Client: A tyrosine stands out on a helix of my target, a Fur family transcriptional regulator from Desulfitibacter. What does the surface around it want from an 85-residue minibinder?

The target sequence is: MNNNTAIKILDGVGLKKTPGRIALMDILLEAKNPMTQQEIMKKLSKVKLNYVSIYRSLETFVQVGIIHRVESGDRIWRFALGSEKKQGHDHPHFTCRECGITECLDGIGIPITIPLRKGYTVERKELYLKGLCPKCSG

The starting binder is: DRLQNEVYDLQDAMRAKFREILPRDGLAPEIEALLDALAKQWNDAQEDVAGRDPKIPKNRPIYRAAQATLKSVIAQLNAVRAALQ

The two are predicted to dock like this:
């Protein structure tokens, strides 16, 4: 009954609508941030998917163009919708360099104004912060 | 940093090896189960080092453990590749 958006996207690229692909698409559609495979696995913990199946699905989704890989400076691949989504990631992201926790800093805009020449359209701003989280700052 | 570069090189080799082996479904169930266990070990090693600066002393044993795990996974993937002819 639900998952109409995920089903439409999978149909639009000719992919079989397996329960695992639908669940994966739902997670990516709801994501505020680009997600690592690890983060995706945590959200799929109640679904019987193995790591190989998720890896293959992500590779297939990249190949058909419905998601893309995002590099975030820590050399871990993250995945985000690469089709009709416009400016879904306009919040800063913080990574603690000691414990590795990564957070989306909701409610804080990216406070950078760039004086561009007339004719430019900014579709996405991304800001990544590195430092120590409150627990690691002591 | 030499340890960090070694772990990154192993991660790159890991991605290449998996891309060689996993292009299709249809592998024997025993091979699929082994590949899933190896992919889990790979994912866990990546999680352990993700975002961590290896120059912080507390993070160096974590990087050494990830290095050891990735070496073991690559060796096992090589054996799987050989078994697949």
């Amino acid at each position: 009954m639900n998952n109409n958006t995920a089903i439409k996207i999978l149909d639009g690229v000719g992919l079989k609508k397996t329960p695992g692909r639908i669940a994966l698409m739902d997670i990516l559609l709801e994501a505020k941030n680009p997600m690592t495979q690890q983060e995706i696995m945590k959200k799929l913990s109640k679904v019987k998917l193995n790591y190989v199946s998720i890896y293959r699905s992500l590779e297939t989704f990249v190949q058909v163009g419905i998601i893309h890989r995002v590099e975030s400076g820590d050399r871990i691949w993250r995945f985000a919708l690469g089709s009709e989504k416009k400016q879904g990631h306009d919040h800063p992201h913080f990574t603690c360099r000691e414990c590795g926790i990564t957070e989306c800093l909701d409610g804080i805009g990216i406070p950078i104004t760039i004086p561009l020449r007339k004719g430019y359209t900014v579709e996405r701003k991304e800001l990544y912060l590195k430092g120590l989280c409150p627990k690691c700052s002591g | 940093d030499r340890l960090q570069n070694e772990v990154y090189d192993l991660q790159d080799a890991m991605r290449a090896k998996f891309r060689e082996i996993l292009p299709r479904d249809g592998l024997a169930p025993e091979i699929e189960a082994l590949l899933d266990a190896l992919a889990k070990q790979w994912n866990d090693a990546q999680e352990d080092v993700a975002g961590r600066d290896p120059k912080i002393p507390k993070n160096r044993p974590i990087y050494r453990a990830a290095q050891a795990t990735l070496k073991s996974v690559i060796a096992q993937l090589n054996a799987v590749r050989a078994a697949l002819q």

Consultant: Every structure and every change in binding here is computed, and none is measured. Each trial is compared with the working design, the best so far. Initially that is the starting binder, which has no reliable placement on the target.

Client: Trial 1 is Ala39→Ser, in the binder's second helix. What happens?

Consultant: Ala39 has no contacts to go by, and the substitution is predicted to be harmless but no help. Ser39 rests against target Tyr51, though so small a side chain probably adds little. It is not kept.

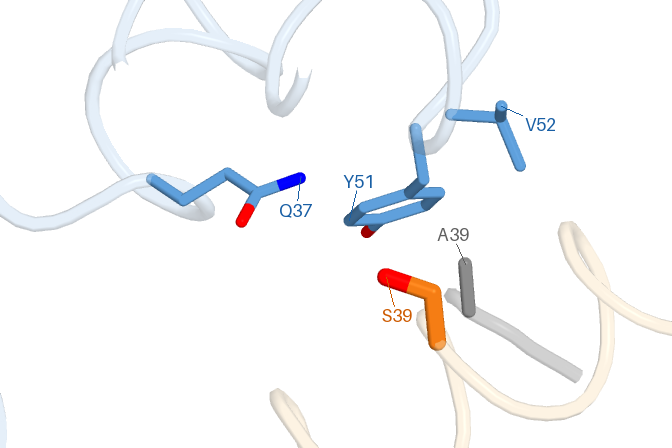
Ala39→Ser near target Gln37, Tyr51 and Val52, with the old side chain gray, the new one orange and target residues blue. Throughout, dashed lines are the polar contacts of just the one model drawn; only those that persist from model to model count as bonds in the text.

Client: And Arg52→Tyr, in a binder loop?

Consultant: Arg52 has no known partner. The prediction is neutral, and the binder still finds no definite position, so arginine stays.

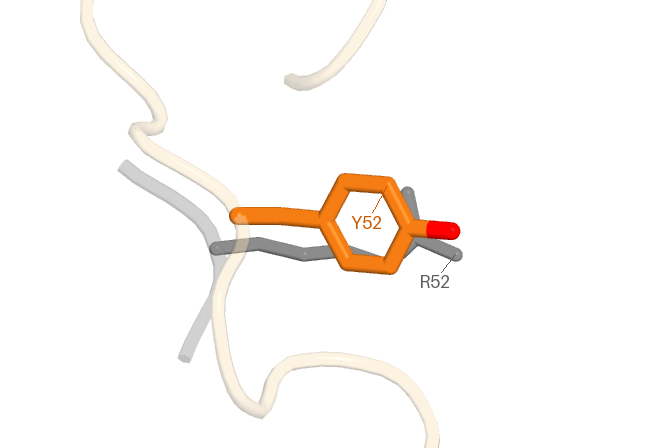
Arg52→Tyr, with the old binder laid onto the new pose and no target residue close enough to draw.

Client: What about Arg19→Ser/Arg24→Ala, in the first helix and a loop?

Consultant: Neither arginine has established contacts. The pair is predicted to make no real difference and is dropped. Ser19 only grazes target Tyr55, and Ala24 target Arg56, probably too lightly to matter.

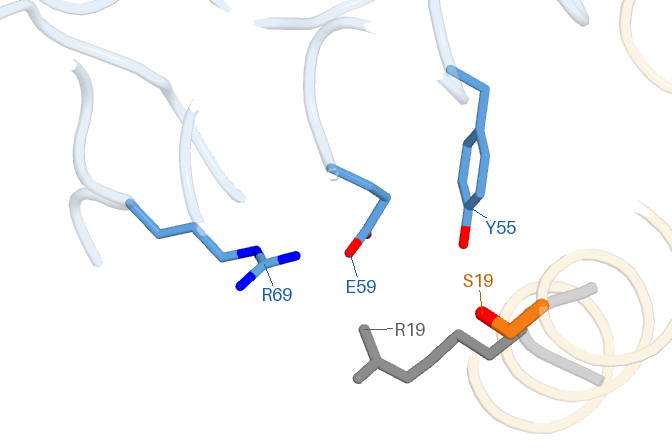
Arg19→Ser with target Tyr55, Glu59 and Arg69.

Client: Trial 4 is Glu47→Asp/Arg52→Glu.

Consultant: Glu47, in the second helix, has no defined partner, just like Arg52. Together these are predicted to be harmless, without benefit. The placement remains uncertain, and neither is kept.

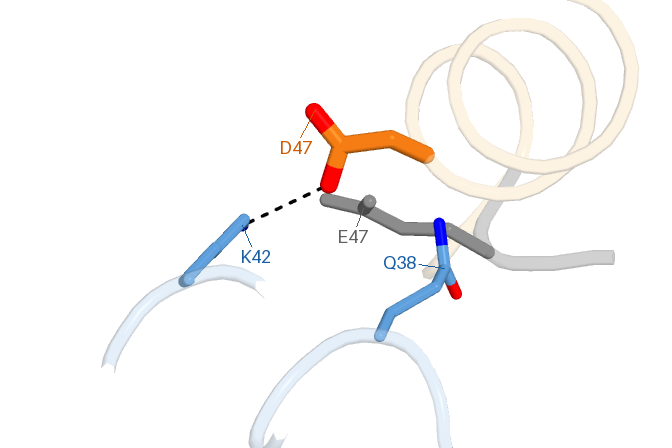
Glu47→Asp with target Gln38 and Lys42.

Client: What does Arg52→Glu do alone?

Consultant: Starting from the same unplaced arginine, predicted binding is about unchanged. Glu52 makes no lasting contact with the target, which may be why reversing the charge matters so little. The starting binder remains the working design.

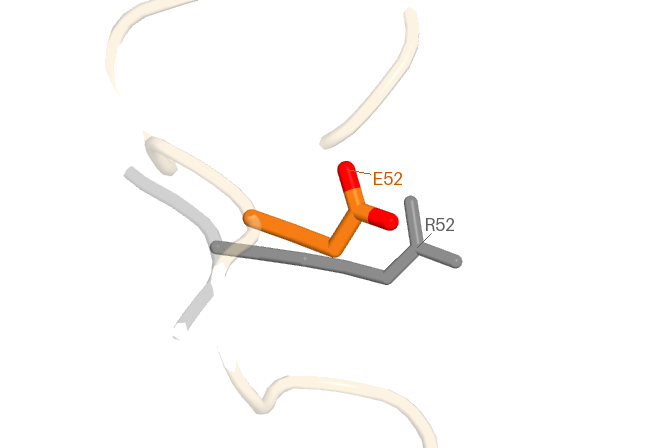
Arg52→Glu, with the old binder laid onto the new pose and no target residue within drawing range.

Client: How about Asn43→Leu/Ala50→Arg?

Consultant: Asn43 is in the second helix and Ala50 in the following loop, both without dependable contacts. The pair is predicted to be very helpful and gives the new working design. Leu43 packs against target Gln37 and Tyr51. Arg50 lies against target Thr36 and Ile76 and forms a salt bridge with Glu39, though it sits near the target's positive Arg78. Nonpolar packing and charge pairing plausibly anchor the binder, but this trial cannot divide the credit.

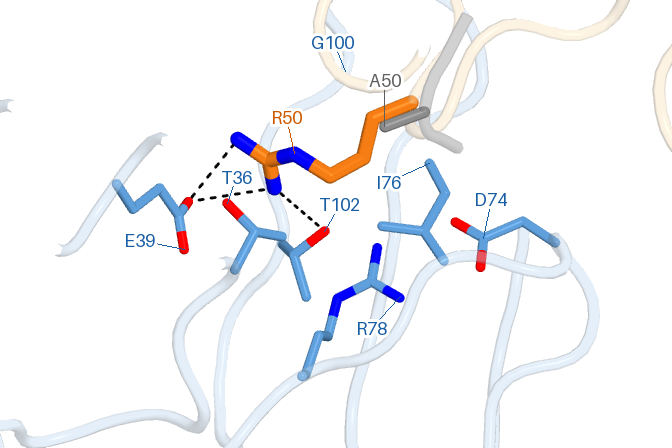
Ala50→Arg with target residues including Thr36, Glu39, Ile76 and Arg78.

Client: Trial 7 is Leu22→Gln, in the first helix.

Consultant: Leu22 packs against target Val52 and Tyr55, and its backbone hydrogen bonds to Arg56. Glutamine is predicted to be very harmful. The binder loses its defined placement, suggesting that this patch needs a nonpolar partner. Leucine stays.

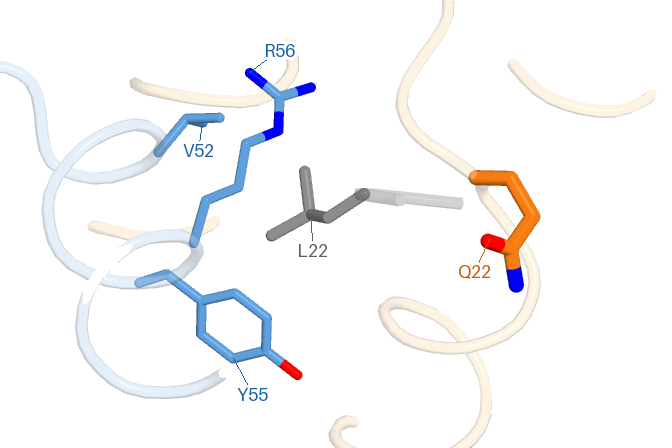
Leu22→Gln, laid onto the earlier design's pose, with target Val52, Tyr55 and Arg56.

Client: What comes of Arg50→Lys?

Consultant: Arg50 touches target Thr36 and Ile76 and pairs with Glu39, close to Arg78. Lysine is predicted to be helpful and is carried forward. It retains the salt bridge and the Ile76 contact, while the Thr36 contact and the close approach to Arg78 disappear. Binder Leu43 also gains target Gln38. Less repulsion between positive charges is a likely reason.

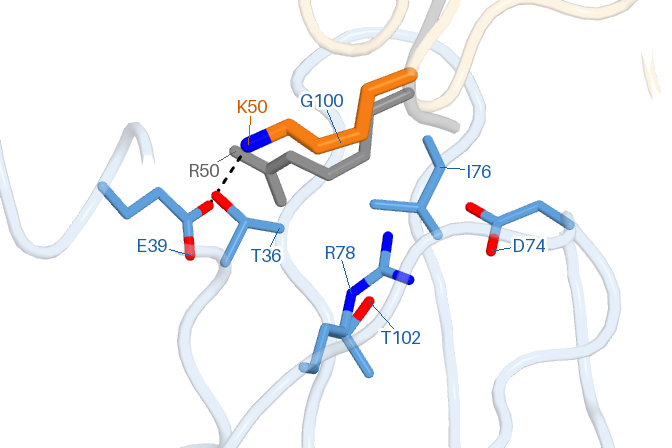
Arg50→Lys with target residues including Thr36, Glu39, Ile76 and Arg78.

Client: And Leu43→Val?

Consultant: Leu43 now touches target Gln37, Gln38 and Tyr51. The substitution is predicted to be severely harmful and is rejected. Valine keeps Gln38 and Tyr51 but misses Gln37, probably because it is shorter, and it also suits helices less well. Elsewhere, binder Gln11 and Asp12 lose their packing against target Arg75, although binder Arg15 gains a hydrogen bond to its backbone.

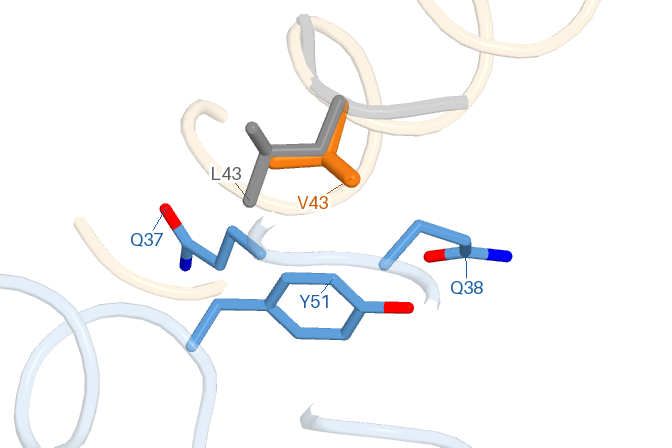
Leu43→Val with target Gln37, Gln38 and Tyr51.

Client: Trial 10 is Tyr8→His, in the first helix.

Consultant: Tyr8 leans on Asp74 and Arg75 in a target loop. Histidine is predicted to be harmless, with no clear gain, so tyrosine stays. It touches the same pair, suggesting that either ring serves. Binder Gln11 gains a hydrogen bond to the backbone of target Asp74, and binder Arg15 a salt bridge with target Glu71, without evident benefit.

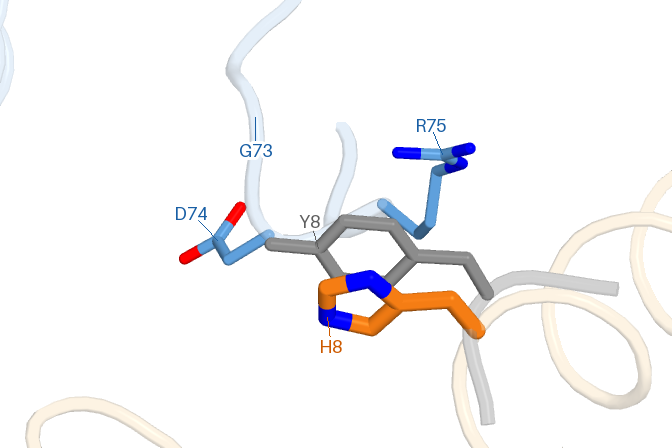
Tyr8→His with target Gly73, Asp74 and Arg75.

Client: How does Leu43→Phe fare?

Consultant: Against leucine, with its contacts to target Gln37, Gln38 and Tyr51, phenylalanine is predicted to be harmful and is not kept. It touches all the same residues, so the contacts alone do not explain the loss. Perhaps the bulky, flat ring fits less comfortably.

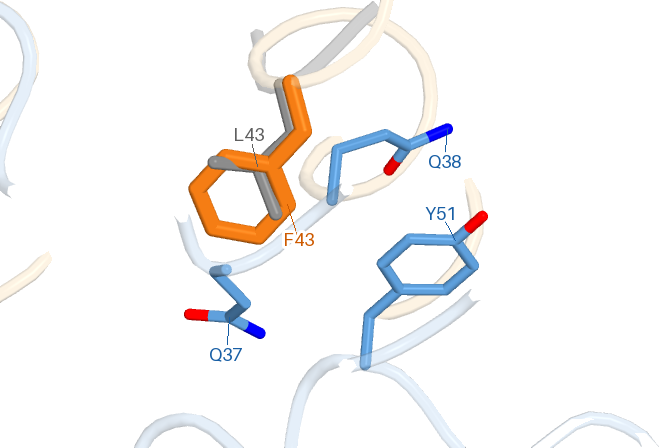
Leu43→Phe with target Gln37, Gln38 and Tyr51.

Client: What about Leu43→Asn?

Consultant: This puts the starting residue back where leucine meets target Gln37, Gln38 and Tyr51. It is predicted to be very harmful. Asn43 reaches only Tyr51, and binder Asp36 loses its packing against that ring. The reversal isolates Leu43 as important to the working design, probably for both its reach and its nonpolar surface, and leucine stays.

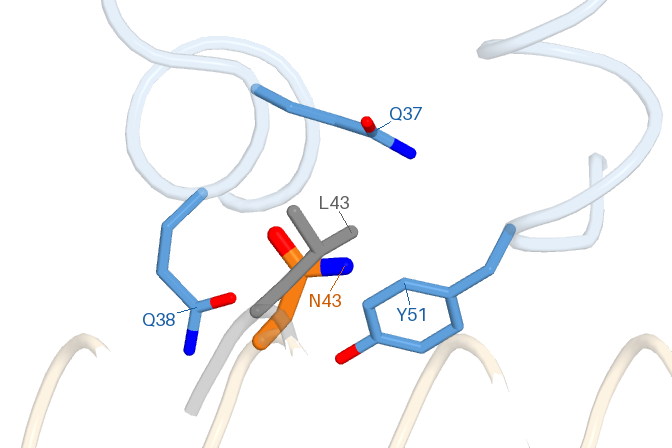
Leu43→Asn with target Gln37, Gln38 and Tyr51.

Client: And Leu43→Gln?

Consultant: Leucine's partners are again target Gln37, Gln38 and Tyr51, and the substitution is predicted to be strongly harmful. Glutamine keeps Gln37 and Tyr51 but misses Gln38. Binder Asp36 and Trp42 stop packing against target Tyr51 and Tyr55, respectively, and new polar contacts with target Arg75 apparently do not compensate. A polar amide seems a poor replacement for leucine even with added length, so it is dropped.

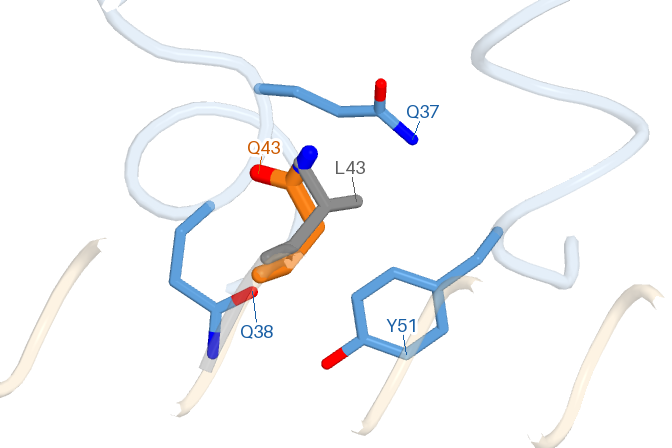
Leu43→Gln with target Gln37, Gln38 and Tyr51.

Client: Trial 14 is Asp36→Gln/Asp53→Thr.

Consultant: Asp36, in the second helix, touches target Asn50 and Tyr51 and hydrogen bonds to the backbone of Tyr51 and Val52. Asp53, in a binder loop, just brushes target Arg97. The pair is predicted to be very harmful and is rejected. No reliable placement survives. The longer glutamine may disrupt those backbone bonds, but neither substitution is tested alone.

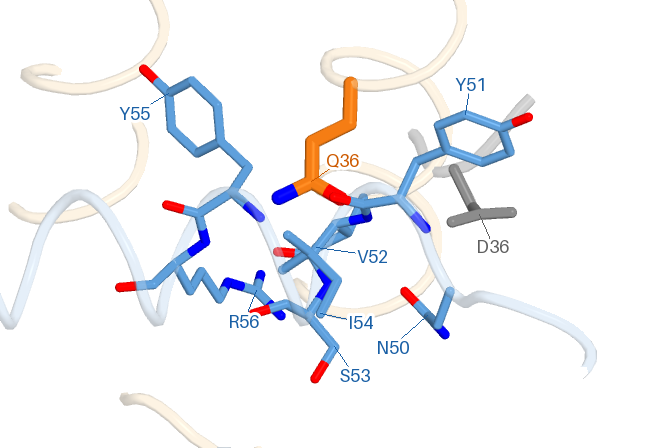
Asp36→Gln, laid onto the earlier design's pose, with target residues Asn50 through Arg56.

Client: What does Ala39→Met do?

Consultant: Ala39 makes only glancing contact with target Tyr51. Methionine is predicted to be helpful and joins the working design. It spreads across target Tyr51, Val52 and Tyr55, while binder Arg15 gains a hydrogen bond to the backbone of target Arg75. The long, flexible, nonpolar side chain probably covers surface that alanine cannot reach, nor serine in the earlier background.

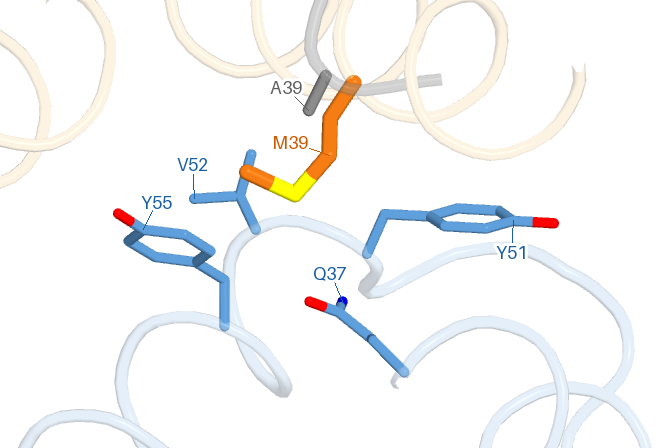
Ala39→Met with target Gln37, Tyr51, Val52 and Tyr55.

Client: And Asp36→Asn?

Consultant: Asp36 rests on target Tyr51 and hydrogen bonds to the backbone of Tyr51 and Val52. Asparagine is predicted to be harmless but no improvement, so aspartate stays. Asn36 preserves those contacts and also touches target Asn50. This suggests that length and hydrogen bonding matter more here than charge.

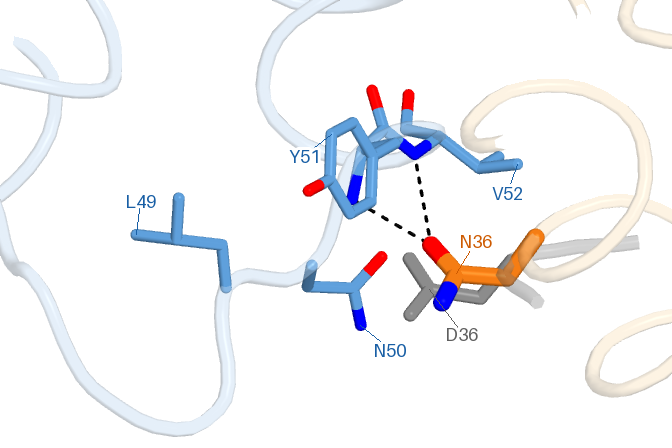
Asp36→Asn with target Leu49, Asn50, Tyr51 and Val52.

Client: Which design comes out best overall?

Consultant: The one carrying Ala39→Met/Asn43→Leu/Ala50→Lys. It is predicted to bind far better than the start, with a confidently modelled interface.

Its sequence is: DRLQNEVYDLQDAMRAKFREILPRDGLAPEIEALLDALMKQWLDAQEDVKGRDPKIPKNRPIYRAAQATLKSVIAQLNAVRAALQ

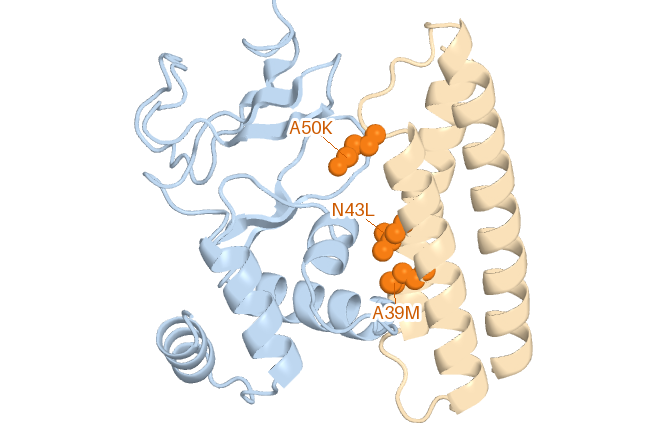
The whole final complex, with the target pale blue, the binder pale orange and the side chains that differ from the start as orange spheres.

Client: So what does this target want from a binder?

Consultant: The predictions favor nonpolar cover for target Tyr51, Val52 and Tyr55, supplied by binder Leu22, Met39 and Leu43, with Trp42 and Lys40 alongside. Position 43 is demanding: leucine, which also meets target Gln37 and Gln38, is preferred to the shorter, aromatic and polar alternatives tried.

Around that core, they favor a short hydrogen bond acceptor at binder position 36, aspartate or asparagine, facing the backbone of target Tyr51 and Val52. At position 50 they favor lysine, which pairs with target Glu39 while staying clear of Arg78. The model also shows salt bridges from binder Asp12, Arg19 and Glu32 to target Arg75, Glu59 and Arg56, respectively, though no trial isolates their value. Binder position 8 accepts tyrosine or histidine.

The predictions argue against polar amides at binder positions 22 and 43, against valine or phenylalanine at 43, and against combining glutamine at 36 with threonine at 53.